The target was a bacterial DUF6935 domain-containing protein.

Target sequence: MSEITLNKLPKTLQELQAMPQAGLTNPEEVAALTVASLALYPENPSETEKMLDFLRGPRPLNGIDKQFIRDRFRGKEYLMRSYFSGSSPENNYTPVQPYRVVVLENAYSRSQIGEGYLNLYVVCSGADSPRPLKLRNKPSTGQWFLWEQQLLTGIRIPKEADPWA

Starting minibinder sequence: GEDMEDRVLEIFLQLAMEPDELRDEGAIRRVRDIMAAETGLTEGEFRQLLDWARRNDITDEDARFELEALFRRIMAAR

Modelled complex:
Amino acid sequence: MSEITLNKLPKTLQELQAMPQAGLTNPEEVAALTVASLALYPENPSETEKMLDFLRGPRPLNGIDKQFIRDRFRGKEYLMRSYFSGSSPENNYTPVQPYRVVVLENAYSRSQIGEGYLNLYVVCSGADSPRPLKLRNKPSTGQWFLWEQQLLTGIRIPKEADPWA
Amino acid sequence: GEDMEDRVLEIFLQLAMEPDELRDEGAIRRVRDIMAAETGLTEGEFRQLLDWARRNDITDEDARFELEALFRRIMAAR
């Protein structure tokens, strides 16, 4: 279990690249930066896409990736707030500050480590189980890059947005 | 290739991890069409994946790992 503290959330690629975690050598920090970058999406989709390309390194988003991220966020601006400590469906996923992201390993995390892949799981206040993402190691630099994520699915709507609440 | 296979698998897993979408014919058809266009996945192969996802809780890591393995076997047999 790793708890990653983010003193602020980046609003631009330049701000992301200036963060202490931006070296990408700590995989739990890459997971937290992925959460932080996706959190900007409702406000600035194009900037989030640039930030995700940085986290993805030699494997930028293509048109299919961008279309699916857009579709997942449609009508669901709250998604990424659910990954920050203190958030819950009852408080419209309003996190406490400083922002904290809890990253877990389990028995499956290292099942593909020989191929350079690591599976990590992010605690989510809107789901019954932590949400997964996969990172890929670049051996020549020791960096971890975002390979895939399932952070945008299975998150309960907040009470404020529920017409039957 | 392998890269595109990983991208479409990521998309399928997002469908599979949302139980309401596994019953939404519009969502299913959209994902099927993308996977077919990008990898050549056949209707029968897609149905195999979909049926497996419907029978199992894909939020469970064992089930998700087995679904990924099934997809990889289908792609390798091509």
């Amino acid at each position: 279990m790793s708890e990653i503290t983010l003193n602020k959330l980046p609003k631009t690629l330049q701000e992301l690249q200036a963060m202490p975690q931006a070296g990408l050598t700590n995989p739990e920090e890459v997971a937290a930066l992925t959460v932080a970058s996706l959190a900007l999406y409702p406000e600035n989709p194009s900037e989030t896409e640039k930030m995700l390309d940085f986290l993805r390194g030699p494997r930028p988003l293509n048109g299919i990736d961008k279309q699916f991220i857009r579709d997942r966020f449609r009508g669901k601006e709250y998604l990424m707030r659910s990954y920050f400590s203190g958030s819950s469906p009852e408080n419209n996923y309003t996190p406490v500050q400083p922002y904290r992201v809890v990253v877990l390993e389990n028995a499956y995390s290292r099942s593909q480590i020989g191929e350079g892949y690591l599976n990590l799981y992010v605690v989510c206040s809107g789901a019954d189980s932590p949400r997964p993402l996969k990172l890929r190691n670049k051996p020549s630099t020791g960096q971890w890059f975002l390979w895939e994520q399932q952070l945008l699915t299975g998150i309960r709507i907040p009470k404020e947005a529920d017409p039957w609440a | 290739g392998e890269d595109m296979e990983d991208r479409v698998l990521e998309i399928f897993l997002q469908l599979a991890m949302e139980p309401d979408e596994l019953r939404d014919e519009g969502a299913i058809r959209r994902v099927r069409d993308i996977m077919a266009a990008e990898t050549g996945l056949t209707e029968g192969e897609f149905r195999q994946l979909l049926d497996w996802a419907r029978r199992n809780d894909i939020t469970d890591e064992d089930a998700r790992f087995e679904l990924e393995a099934l997809f990889r076997r289908i792609m390798a047999a091509r």

All structures and changes in binding came from computation, and none was measured.

The first step, E2R+D62Y, was predicted to bind the target far better than the starting design. In binder helix 1, E2 had grazed target Y117, while R2 also approached target E115, a plausible match for its positive charge. In helix 5, Y62 still lay against target Y108 but lacked the hydrogen bond of D62. Binder E68 gained a hydrogen bond to target Q112. Neither edit could be credited alone, and both entered the reference, the best design so far.

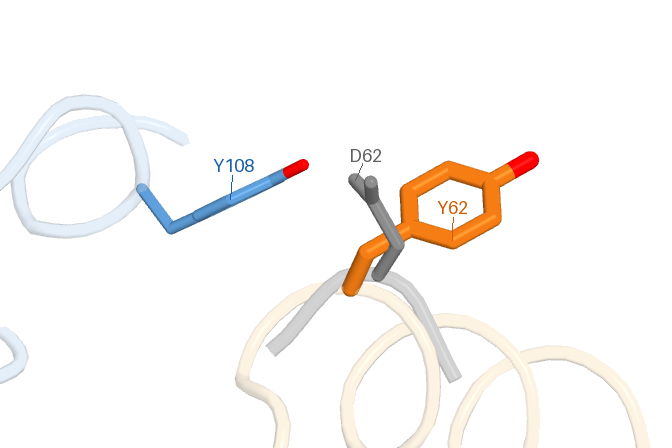
D62Y beside target Y108, with the old side chain in gray, the new one in orange and the target in blue. The close-ups each come from a single predicted structure, whose polar contacts are dashed; the text counts only contacts that most of the models share.

T59Q was expected to leave binding about as it was. Binder T59, in a loop, had only brushed target S129 and R131, whereas the longer glutamine hydrogen-bonded to R131. Binder Q14 and M17 lost contacts with target T153, which may have offset that gain. The reference was unchanged.

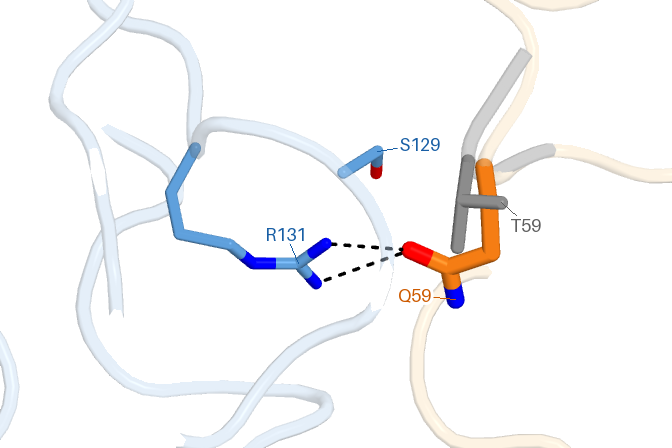
T59Q with target S129 and R131.

For Q14E+E18L, the predicted effect on binding was strongly unfavorable. Binder Q14, in helix 1, had rested against target F68, Q150 and T153 and hydrogen-bonded to the Q149 backbone. Binder E18, in the next loop, had paired with target K76 and bonded to the G154 backbone. The variant could not be placed reliably and was dropped. Either edit might have been responsible: glutamate lacks glutamine's hydrogen-bond donor, and leucine cannot form a salt bridge.

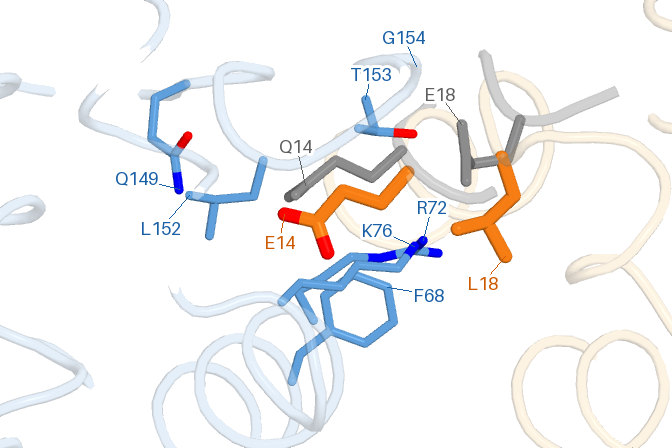
Q14E+E18L laid onto the earlier design's pose, with target F68, K76, Q149, T153 and G154 among the residues drawn.

Introduced into the reference, E10K+M17D produced a large loss in modelled binding. In helix 1, binder E10 had touched target E148 and hydrogen-bonded to the Q149 backbone, while binder M17 had nestled against target P132, Q150 and T153. No dependable pose emerged, and neither edit was kept. Lysine may have fitted poorly, or a short, charged aspartate may have failed to replace methionine's nonpolar packing.

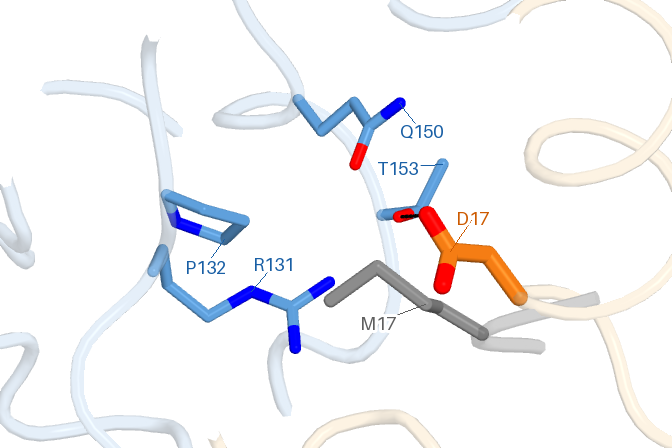
M17D with target R131, P132, Q150 and T153.

Following D6L+E10Q, the target was predicted to be bound far worse than by the reference. Binder D6, in helix 1, had leaned on target W147 and hydrogen-bonded to it, a bond that a leucine side chain cannot make. E10Q removed a negative charge near target D65, which looked reasonable in itself. With the variant's placement uncertain, no new contacts could explain the result, and the pair was discarded.

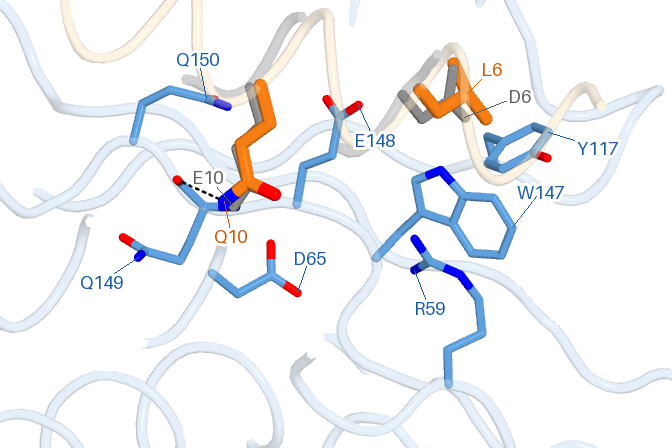
D6L+E10Q with nearby target residues including D65, W147, E148 and Q149.

D3W+R64Y was expected to weaken binding greatly. Binder D3, in helix 1, had held target R59 through a salt bridge and a backbone hydrogen bond, whereas W3 lay against target W147. In helix 5, binder Y64 kept arginine's contact with target P132, reached Q150 and hydrogen-bonded to E148. Losing the R59 pairing may have outweighed the added contacts, although either bulky ring could have been at fault. Neither edit was retained.

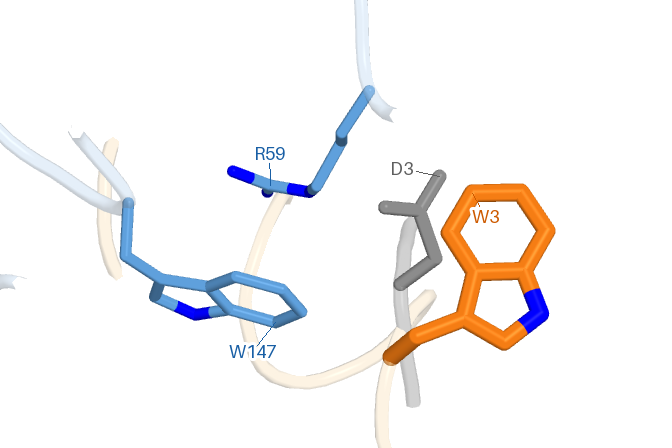
D3W with target R59 and W147.

For R7M+L15G, both in helix 1, the computed effect on binding was unfavorable. Although close to the positive target residues R56 and R59, binder R7 had formed a salt bridge with target D65 and a hydrogen bond to the P60 backbone. Methionine exchanged these for contact with target I64. Binder position 15 hardly reached target R72 in either form, but glycine could have destabilized the helix. The reference stood.

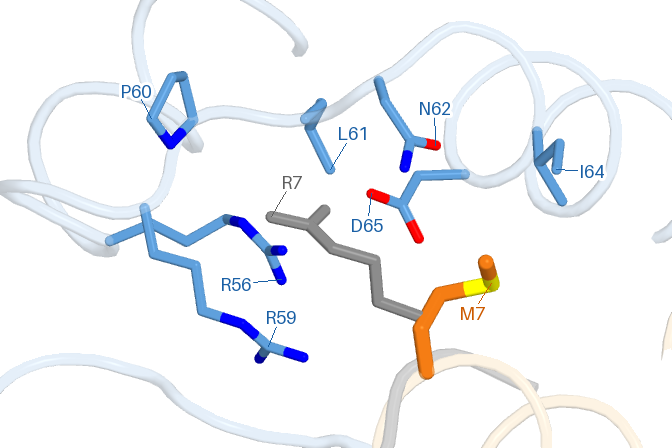
R7M among target R56, R59, P60, N62, I64 and D65.

Placed in the reference, E10N produced a gain in predicted binding. Binder E10 had sat near target D65 and against target E148, both acidic. N10 kept the hydrogen bond to the target Q149 backbone and added others to E148 and Q150, while binder R2 gained bonds to target Q112 and E115. A neutral amide, able to donate and accept hydrogen bonds, probably suited this acidic patch. Glutamine offered similar chemistry, but was longer and had been tested only alongside D6L. E10N joined the reference.

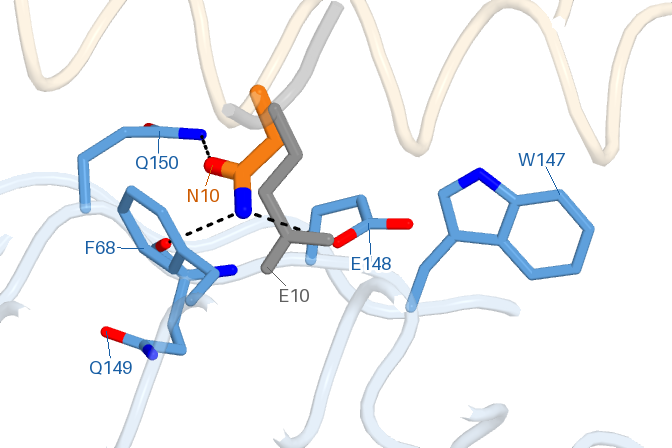
E10N with target F68, W147, E148, Q149 and Q150.

After R7D+Q14V, the target was expected to be bound far worse than by the reference. Binder D7 formed a salt bridge with target R59 and a hydrogen bond to N62, but gave up the pairing with D65 and brought negative charge near both D65 and E148. Binder V14 still touched target F68 and T153, yet lacked glutamine's bond to the Q149 backbone. Binder N10 also lost its bonds to target E148 and Q149. Repulsion and a thinner hydrogen-bond network may both have contributed, and the pair was set aside.

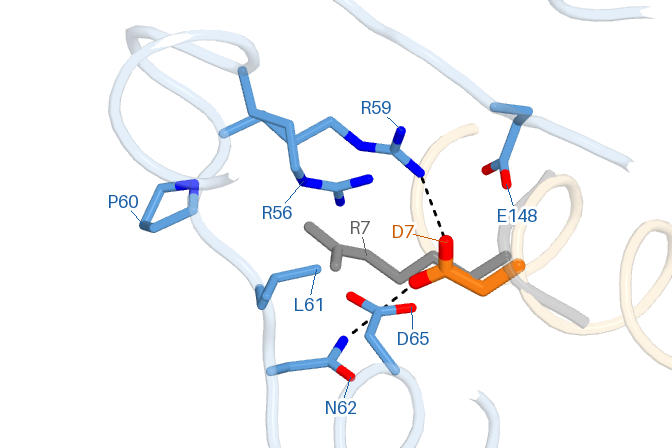
R7D among target R56, R59, N62, D65 and E148.

R2E+E21D was predicted to weaken binding. Binder R2 had paired with target E115, hydrogen-bonded to Q112 and rested on Y117, whereas E2 found no lasting partner. In helix 2, binder D21 preserved the salt bridge that E21 had made with target R72. The charge reversal near E115 therefore seemed the likelier cause, although it was not tested alone and binder Q14 also lost contacts. The reference remained as it was.

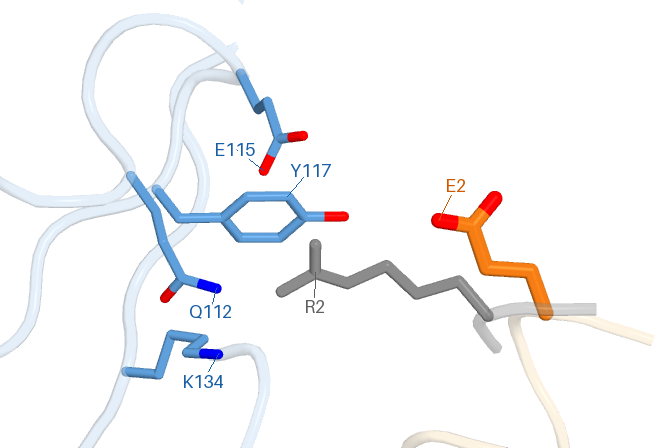
R2E with target Q112, E115, Y117 and K134.

The next step, E18D+E61P, had a favorable effect on modelled binding. In the binder loop, the shorter D18 merely touched target G154, giving up the salt bridge to K76 and the hydrogen bonds to T153 and G154. In helix 5, binder P61 lost glutamate's hydrogen bond to target Y121 but sat against N106 as well as Y108 and Y121. Proline's compact, nonpolar ring may have suited these tyrosines, and proline is often tolerated near the start of a helix. Elsewhere, binder M17 and R64 gained hydrogen bonds to target R131 and Q150 respectively, while binder N10 lost its bond to the target Q149 backbone. Both edits entered the reference, their separate contributions unknown.

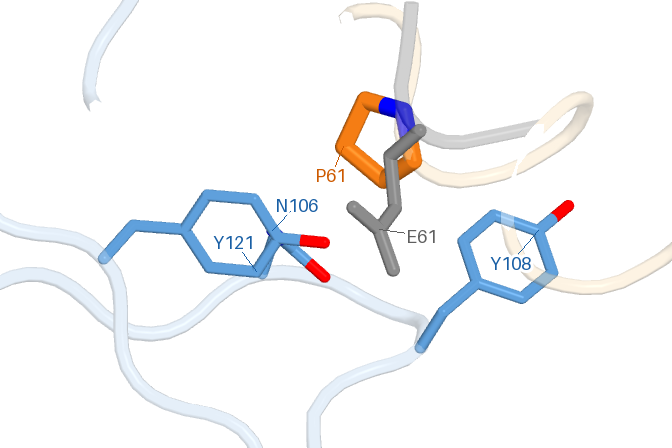
E61P with target N106, Y108 and Y121.

Added to the reference, Q14I+E68D produced a large loss in computed binding. Binder I14 held none of glutamine's contacts with target F68, Q149, Q150 and T153. In helix 5, binder E68 had hydrogen-bonded to target Q112 and paired with K134, but D68 made no consistent contact. Aspartate may have been too short, and isoleucine, like valine before it, had no amide to offer. Both edits were dropped.

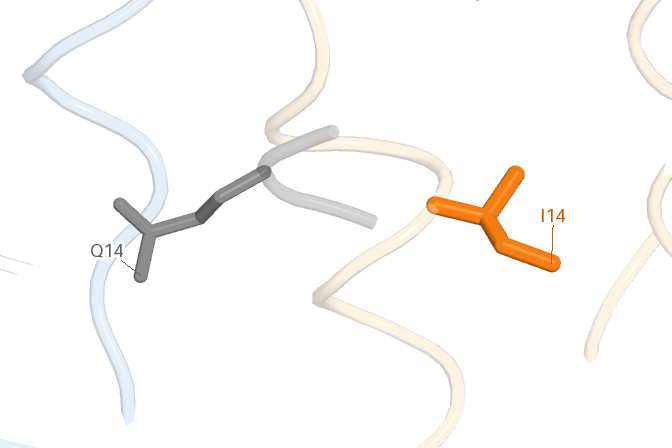
Q14I with the old binder laid onto the new pose and no target residue close enough to draw.

Following Q14N+Y62A, the target was predicted to be bound about as well as by the reference. Binder N14 lost the bond to the target Q149 backbone but stayed against F68, Q150 and T153. This suggested that a neutral amide mattered more than that particular bond. Binder A62 still touched target Y108 despite its much smaller size. The reference kept Q14 and Y62.

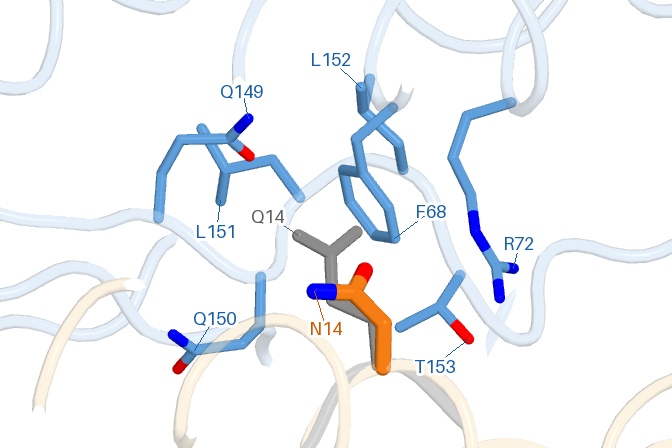
Q14N with target residues including F68, Q149, Q150 and T153.

E38V+E68H was expected to weaken binding sharply. Binder E38, in helix 3, had lain against target I64, which the shorter valine scarcely reached. Binder H68 only skimmed target Q112 and K134, without glutamate's hydrogen bond or salt bridge. Both replacements of E68 had thus lost these bonds, hinting that its length and charge mattered together, though neither was tested alone. The pair was not carried forward.

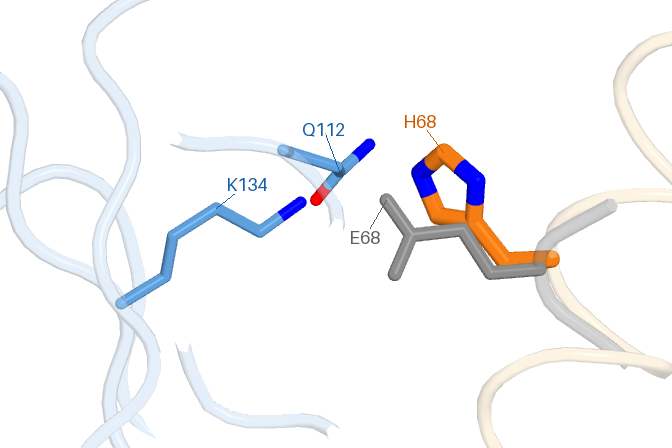
E68H with target Q112 and K134.

For Y62A alone, the predicted effect on binding was roughly neutral. Alanine again kept the contact with target Y108, so the binder's tyrosine ring appeared dispensable in this background. The gain in the first step may therefore have owed more to R2, or to the removal of D62, than to the ring. The reference was left unchanged.

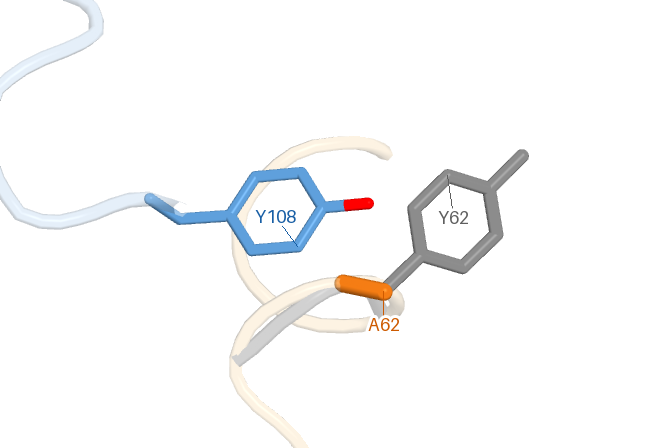
Y62A beside target Y108.

Introduced into the reference, L13Q produced a large loss in predicted binding. Binder position 13, in helix 1, touched target Q150 with either side chain, so the local contacts did not explain the result. Further along the helix, however, binder R2 lost its salt bridge to target E115, binder D3 its backbone bond to target R59, and binder D6 its hydrogen bond to target W147. The nonpolar leucine may have helped to seat the whole helix. The edit was rejected.

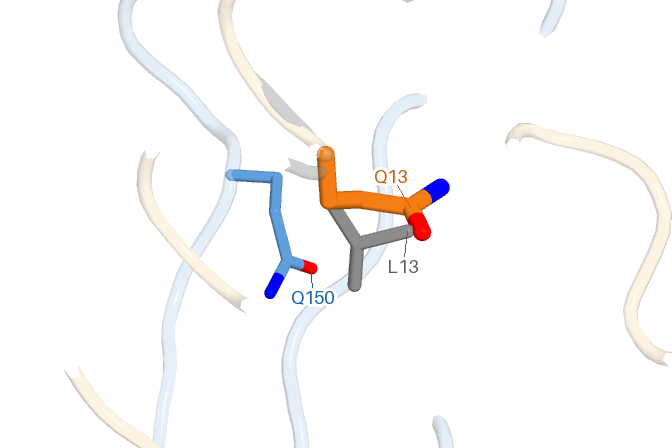
L13Q beside target Q150.

The best design overall carried E2R+E10N+E18D+E61P+D62Y. It was predicted to bind far better than the starting design, and its interface was modelled with confidence.

Final sequence: GRDMEDRVLNIFLQLAMDPDELRDEGAIRRVRDIMAAETGLTEGEFRQLLDWARRNDITDPYARFELEALFRRIMAAR

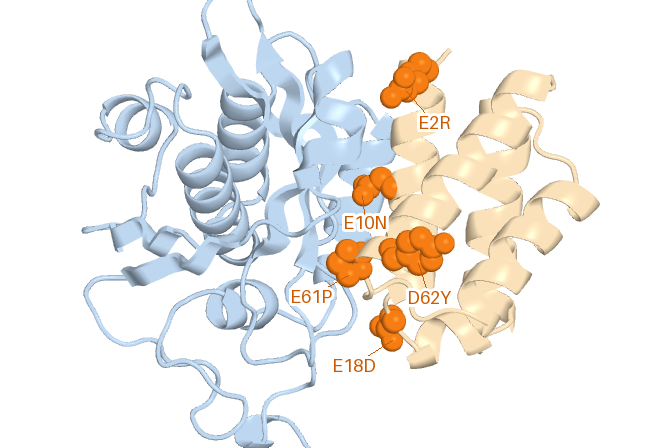
The whole final complex, with the target in pale blue, the binder in pale orange and the side chains that differ from the start as orange spheres.

Against this target, the predictions favored an interface carried mainly by binder helix 1. Its first turns suited charges matched to their neighbors: arginine at position 2 for target E115, aspartate at 3 for target R59 and arginine at 7 for target D65, with aspartate at 6 hydrogen-bonding to target W147. Further along, the preference was for a small neutral amide at 10 beside target E148 and Q150, glutamine or asparagine at 14 against target F68 and T153, and nonpolar leucine at 13 and methionine at 17 against target Q150. In helix 5, the favored design had proline at 61 against target Y108 and Y121, introduced together with aspartate at loop position 18, and glutamate at 68 reaching target Q112 and K134. Binder position 59 tolerated glutamine, and position 62 tolerated alanine.

The predictions disfavored glutamate at binder position 10 and glutamine at 13, the clearest lessons because single edits isolated them. Paired edits also argued, less firmly, against reversing the charges at 2 and 7, putting acidic or branched nonpolar residues at 14, charging position 17, placing bulky rings at 3 and 64 or glycine within helix 1, and replacing the glutamate at 68.